Student: The target is the DnaD N-terminal domain-containing protein from Gemella.

Target sequence: MININTNGLLIDTDFLMNYKKHNLSGEEALFLLQINYLTEQGKKLFSVNSFSAALDMTENEVFDKLNILLRKEVIKLSKDNRIYFTIFSNEGYYSLRELLKLVERVSSKVMTSKEIDIVTSWFDKKYTKAEIDEALSISTNINYVNGILNNKSIKEQNINYESDDNLGYDWFGR

Starting minibinder: SIVRLTPEERAELEKYIREAYNDELENNSPLLLLMQAYRAALDSPIVRRFAEKYKDDENEEIRRYARKVLS

Predicted complex (target, then binder):
């Protein structure tokens, strides 16, 4: 359930209902959500002191909870103090605004109302960032991309030109 | 608070610190490794070299814990 009409966090429903599958206590699950919020889904570099202040915890308590999450493999850390959240949807979804801006940029055009409706349908159908990015890498023609997204058989015919399945692993490592 | 490590746990932590020092460890946080070394009171050559690498780091927290390890 999202927080209401102001500053809030959208919570993955699967996590909300099934966090115990990751061996998380309620307190540990809450901490994971809190650091997800404080780092803006991992976009901001983390700071133990910043978490300590925001959560009214000592630095040792923050350290201990981070290590618990690391051991349970629900987060990974980078050399530059970035947190990667492994159990939230890694595929993610564009917001409608992000998606419209992405398509305008890639197609190098101002979209017609018809094209906006097509792209909005991708948002409504919950195509992931990965699915949309892959389709846009094949073509910048909005009608053609729509066909790709709606027909996974075309997508499957084109998949084996490179070993893209491994790209995510290197990003977490570096 | 100080954390006592078994000899096996000490060796494992020192192995991870050595791998991080040599850029052989993909998923690491220098901050958490330094905090862990400090809390375990590790005082080996590799731990000292790792802390020396970070004692003047631009990140205040990393710098602070590196200096705690060396002190």
């Amino acid at each position: 359930m999202i927080n209401i009409n102001t500053n809030g966090l959208l919570i993955d429903t699967d996590f909300l209902m099934n966090y115990k599958k990751h061996n998380l206590s309620g307190e540990e699950a809450l901490f994971l959500l809190q650091i997800n919020y404080l780092t803006e889904q991992g976009k901001k570099l983390f700071s133990v002191n910043s978490f300590s202040a925001a959560l009214d915890m000592t630095e040792n308590e923050v350290f201990d909870k981070l290590n618990i999450l690391l051991r349970k493999e629900v987060i990974k850390l980078s050399k530059d103090n970035r947190i990667y959240f492994t159990i939230f949807s890694n595929e993610g979804y564009y917001s409608l605004r992000e998606l419209l801006k992405l398509v305008e940029r890639v197609s190098s055009k101002v979209m017609t109302s018809k094209e906006i409706d097509i792209v909005t349908s991708w948002f409504d159908k919950k195509y992931t960032k990965a699915e949309i990015d892959e389709a846009l890498s094949i073509s910048t023609n909005i009608n053609y991309v729509n066909g790709i997204l709606n027909n996974k058989s075309i997508k499957e015919q084109n998949i084996n030109y490179e070993s893209d399945d491994n790209l995510g692993y290197d990003w977490f490592g570096r | 608070s100080i954390v006592r490590l078994t000899p096996e746990e000490r060796a494992e932590l020192e192995k991870y610190i050595r791998e991080a020092y040599n850029d052989e460890l993909e998923n690491n946080s220098p901050l958490l490794l330094l905090m862990q070394a400090y809390r375990a009171a590790l005082d080996s050559p590799i731990v000292r070299r790792f802390a020396e690498k970070y004692k003047d780091d631009e990140n205040e927290e990393i710098r602070r814990y590196a200096r705690k390890v060396l002190s």

All structures and binding effects here are predictions, and none of these binders has been made or tested.

The first step mutates the binder with L31Y+R64Y. What happens?

Tutor: Predicted affinity falls sharply. In the starting design, our reference for now, binder L31 rests against target V48, and binder R64 forms a salt bridge with target E59. The variant cannot be placed reliably on the target. Crowding at 31 or the lost charge at 64 could be responsible.

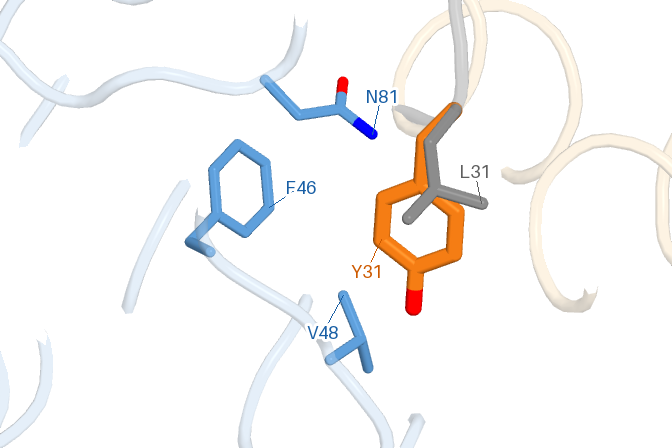
L31Y overlaid on the earlier pose, with the old side chain gray, the new one orange, and target F46, V48 and N81 blue. These views use one predicted model apiece and draw its polar contacts as dashes; a bond that most other predictions lack is treated as absent in the text.

Student: What about M35W?

Tutor: It scores above the start and becomes the reference. M35, in the binder's second helix, touches target V48 and F63. Tryptophan keeps F63, reaches D64 and hydrogen-bonds to N60, so a ring with a polar NH seems to suit this partly polar patch. The pose also shifts, bringing binder L31 and Y65 against target F63, while binder Q36 leaves that ring to hydrogen-bond with target N67.

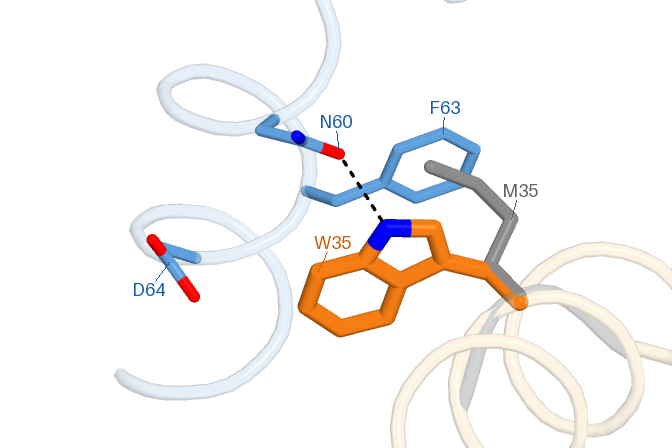
M35W near target N60, F63 and D64, with the old binder overlaid on the new pose.

Student: How does E12W+N27L fare?

Tutor: It is predicted to impair binding. In the binder's loop, N27 touches target K76, and leucine extends that to L77, S78 and Y84. Position 12, in the first helix, has no lasting target contact either way. The contacts do not explain the decline.

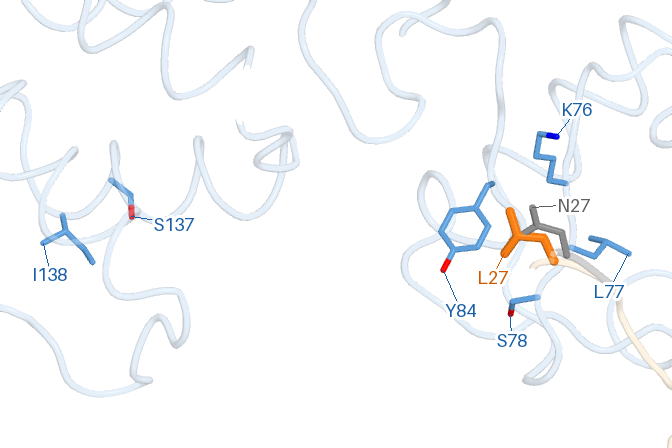
N27L beside target K76, L77, S78 and Y84.

Student: And N28A+Y65K?

Tutor: That scores far below the reference. Binder Y65, in the fourth helix, hydrogen-bonds to target E59 and leans on F63, and lysine does neither. Binder Q36 also loses its bond to target N67. Alanine at loop position 28 preserves the backbone hydrogen bond to target K79, so Y65K is the likelier cause.

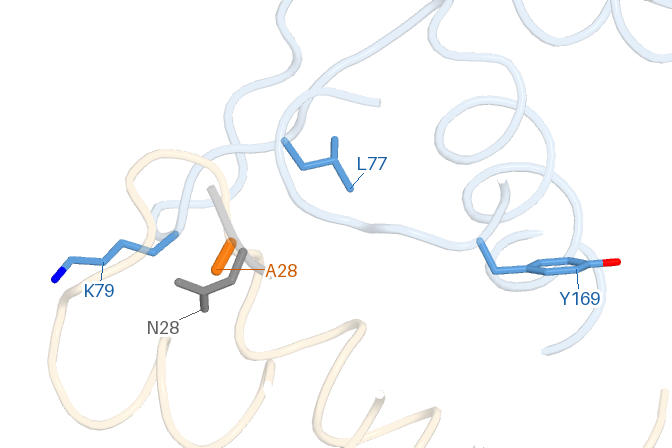
N28A with target L77 and K79.

Student: What does N27F+N28A do?

Tutor: Predicted affinity rises, and both mutations join the reference. Where N27 meets only target K76, phenylalanine also covers L77 and Y84. Binder A28 pairs its backbone with target L77 as well as K79, and binder L32 reaches target L70. An aromatic ring may fit well along these target strands, and backbone pairing needs no polar side chain, but the two effects cannot be separated.

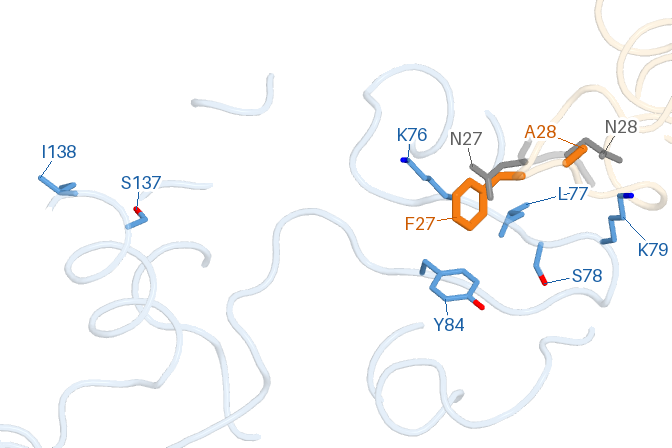
N27F+N28A alongside target K76, L77, K79 and Y84.

Student: Next is P30Y+W35H.

Tutor: This pair is expected to enhance affinity and is carried forward. Tyrosine, at the start of the second helix, lies against target K79 as proline does. Histidine keeps the hydrogen bond to target N60 and the contact with F63, suggesting that a smaller polar ring suffices. Binder R39 gains contact with target N60, while binder D23 loses its salt bridge to target K79 and binder L32 leaves target L70. Neither mutation can be credited alone.

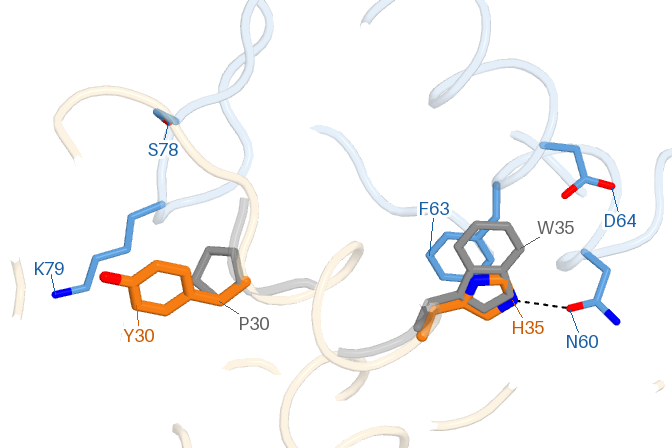
P30Y+W35H with target N60, F63, D64 and K79.

Student: How does R39Q+Y65E compare with that new reference?

Tutor: It scores below it. Binder R39, in the second helix, forms a salt bridge with target D64, whereas glutamine only grazes N60. Glutamate at 65 still touches target F63 but loses the hydrogen bond to E59. Both mutations make the binder more negative opposite an acidic helix, which probably hurts.

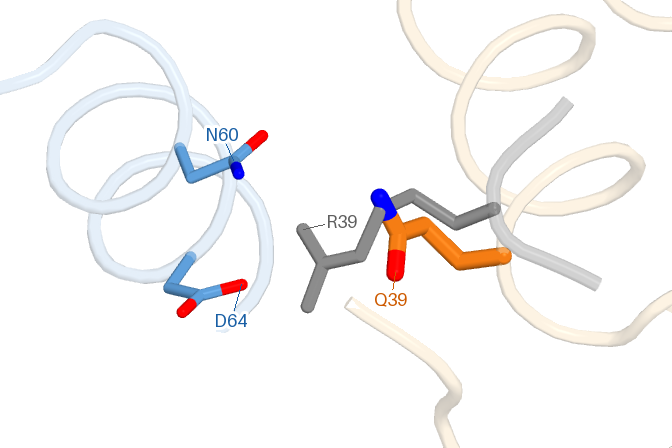
R39Q facing target N60 and D64.

Student: And L31I+R39Q?

Tutor: Predicted affinity falls a long way. Glutamine hydrogen-bonds to target N60 this time, but the salt bridge is again missing. Isoleucine touches target F63 just as leucine does. The drop is larger than in the previous step, hinting that a side chain branched near the backbone fits this helix poorly, though the contacts do not show it.

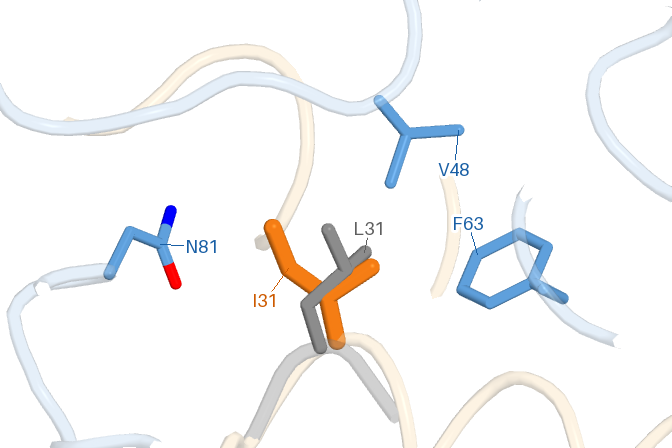
L31I near target V48, F63 and N81, with the old binder overlaid on the new pose.

Student: What comes of Y30Q+E61V?

Tutor: It is predicted to impair binding severely, and no dependable bound arrangement emerges. In the reference, binder Y30 lies against target K79, while E61, in the binder's fourth helix, nestles against target S47 and V48 and hydrogen-bonds to the backbone of V48 and N49. A valine side chain cannot make those bonds, which may explain much of the loss.

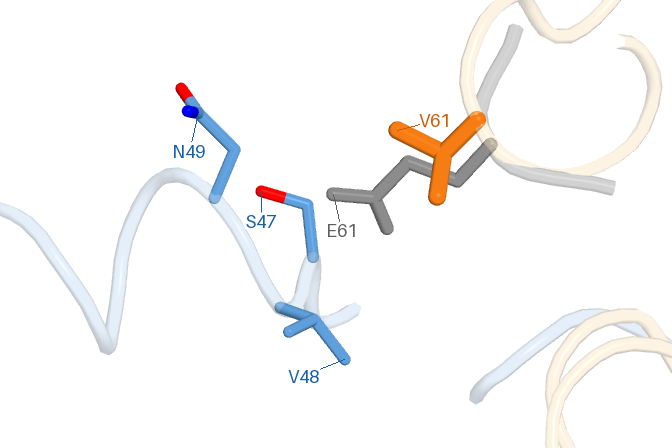
E61V overlaid on the earlier pose, beside target S47, V48 and N49.

Student: What about L31N+H35F?

Tutor: The variant scores far below the reference. Asparagine at 31 gives up target F63 and only brushes V48 and N81. Phenylalanine at 35 touches target E59, N60 and F63 but cannot supply histidine's hydrogen bond. Binder S29 gains a bond to target N81, yet binder Q36 and R39 lose their contacts with target N67 and N60, respectively. Position 31 plausibly needs a nonpolar side chain, and 35 a polar group.

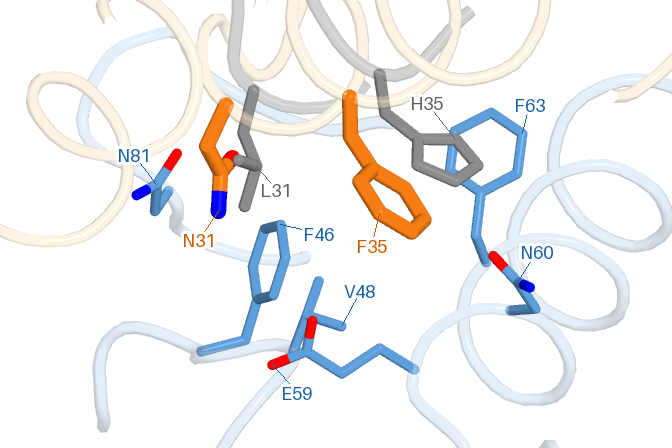
L31N+H35F among target V48, E59, N60, F63 and N81.

Student: And F27S+E61D?

Tutor: It is expected to reduce affinity greatly. Serine loses the ring's contacts with target K76 and Y84. Aspartate, shorter than glutamate, still bonds to the backbone of target V48 but no longer to N49. The binder shifts, and its L32 parts from target L66. Either mutation could contribute.

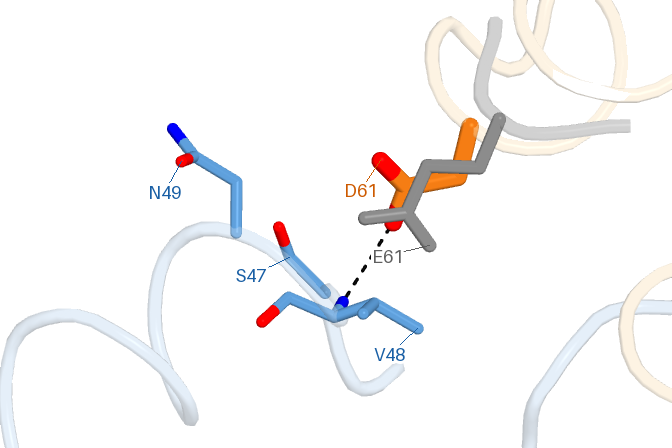
E61D next to target S47, V48 and N49.

Student: How does F27N+S29D do?

Tutor: Predicted affinity falls steeply. Asparagine at 27 leaves target K76 and Y84, only skimming L77, and the pose moves. Aspartate at loop position 29 touches target L77 as serine does. Losing the ring is a likely cost, and a charge beside that leucine may add to it.

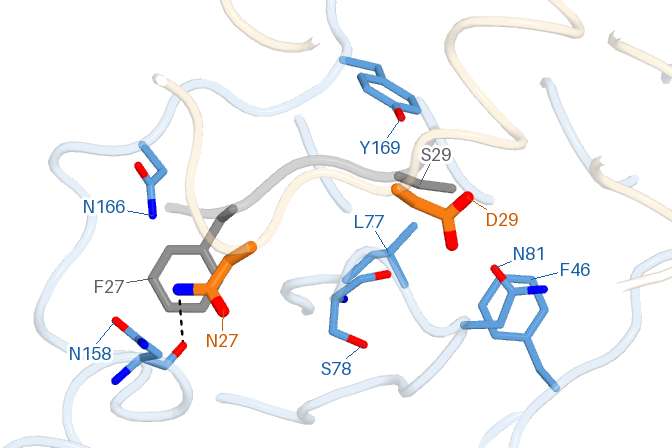
F27N+S29D near target L77, S78 and N81, with the old binder overlaid on the new pose.

Student: What does R39N do alone?

Tutor: It is predicted to impair binding strongly. The short, neutral asparagine keeps neither the salt bridge to target D64 nor the contact with N60. This step isolates position 39, and suggests that arginine's reach and charge matter there.

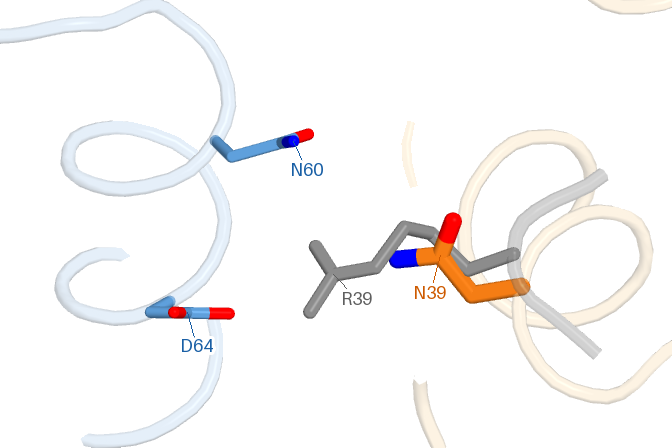
R39N opposite target N60 and D64.

Student: And Y16R?

Tutor: Predicted affinity is essentially unchanged, so the reference stays. Neither side chain at this first-helix position makes lasting contact with the target, which probably explains the tolerance.

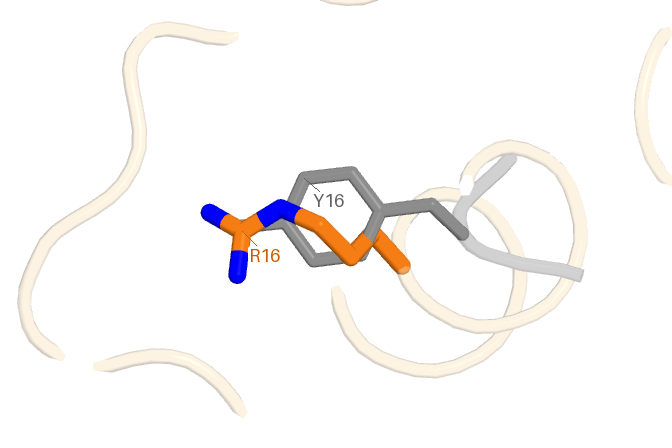
Y16R, with no target residue near enough to draw.

Student: What happens with F27L+R39V?

Tutor: It scores far below the reference. Leucine keeps target Y84 but trades K76 for S78, while valine hardly reaches target N60 and cannot pair with D64. The pose shifts, and binder Q36 loses its bond to target N67. Given R39N, removing arginine could be enough to explain this.

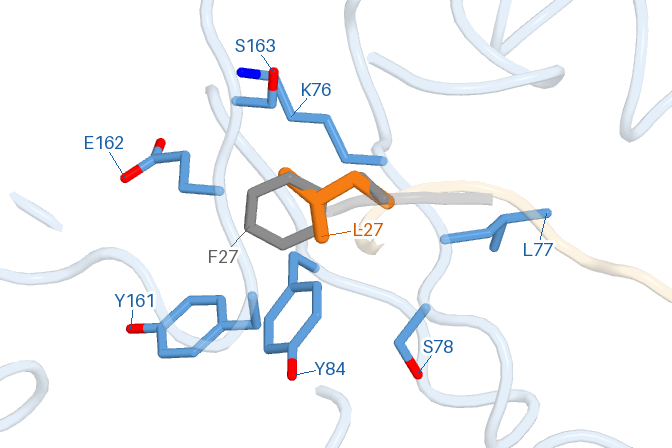
F27L by target K76, S78 and Y84, with the old binder overlaid on the new pose.

Student: And L31V+E61T?

Tutor: That is expected to reduce affinity sharply. The variant has no trustworthy placement, so its contacts are unknown. Both side chains are shorter, and may fail to span the gaps from binder position 31 to target F63 and from 61 to the target backbone at V48 and N49.

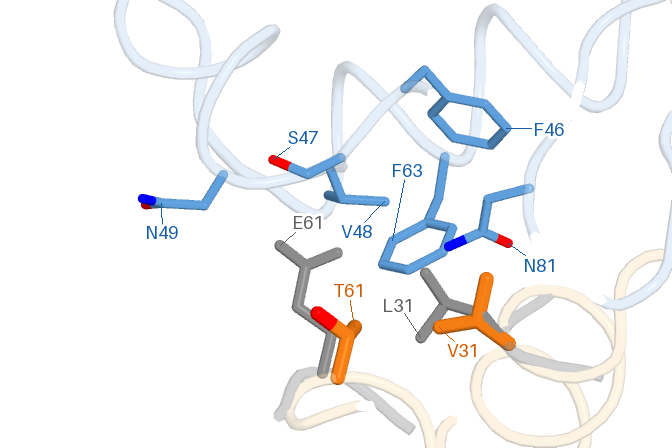
L31V+E61T with target S47, V48, N49 and F63.

Student: Which design ranks best overall?

Tutor: The one carrying N27F+N28A+P30Y+M35H relative to the start. It scores far above the starting design, and its interface is predicted with confidence.

Its sequence is: SIVRLTPEERAELEKYIREAYNDELEFASYLLLLHQAYRAALDSPIVRRFAEKYKDDENEEIRRYARKVLS

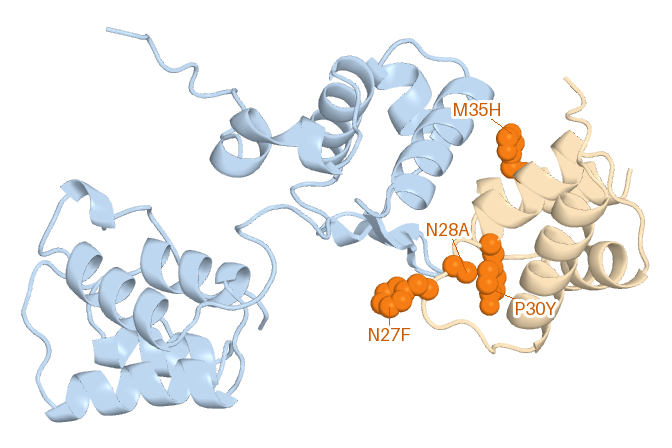
The final complex, with the target pale blue, the binder pale orange and the side chains that differ from the start as orange spheres.

Student: So what does this target want from a binder?

Tutor: The predictions favor a nonpolar center, with binder L31 and L32 against target F63, and L32 also reaching L66 and L77. Along the target's strands, they favor an aromatic F27 against K76 and Y84, backbone pairing from A28 to L77 and K79, and Y30 beside K79.

Around that center, they favor well-matched polar groups: a hydrogen-bonding ring at binder position 35 for target N60, Q36 for N67, a long, positive R39 for D64, and R64 and Y65 for E59. Binder E61 appears to have the length needed to bond with the target backbone at V48 and N49.

They disfavor replacing R39, putting small polar residues at 27, shortening E61, charging position 65 or exchanging L31, even for similar side chains. Of these warnings, only the one for R39 rests on a single mutation; the others are inferred from pairs.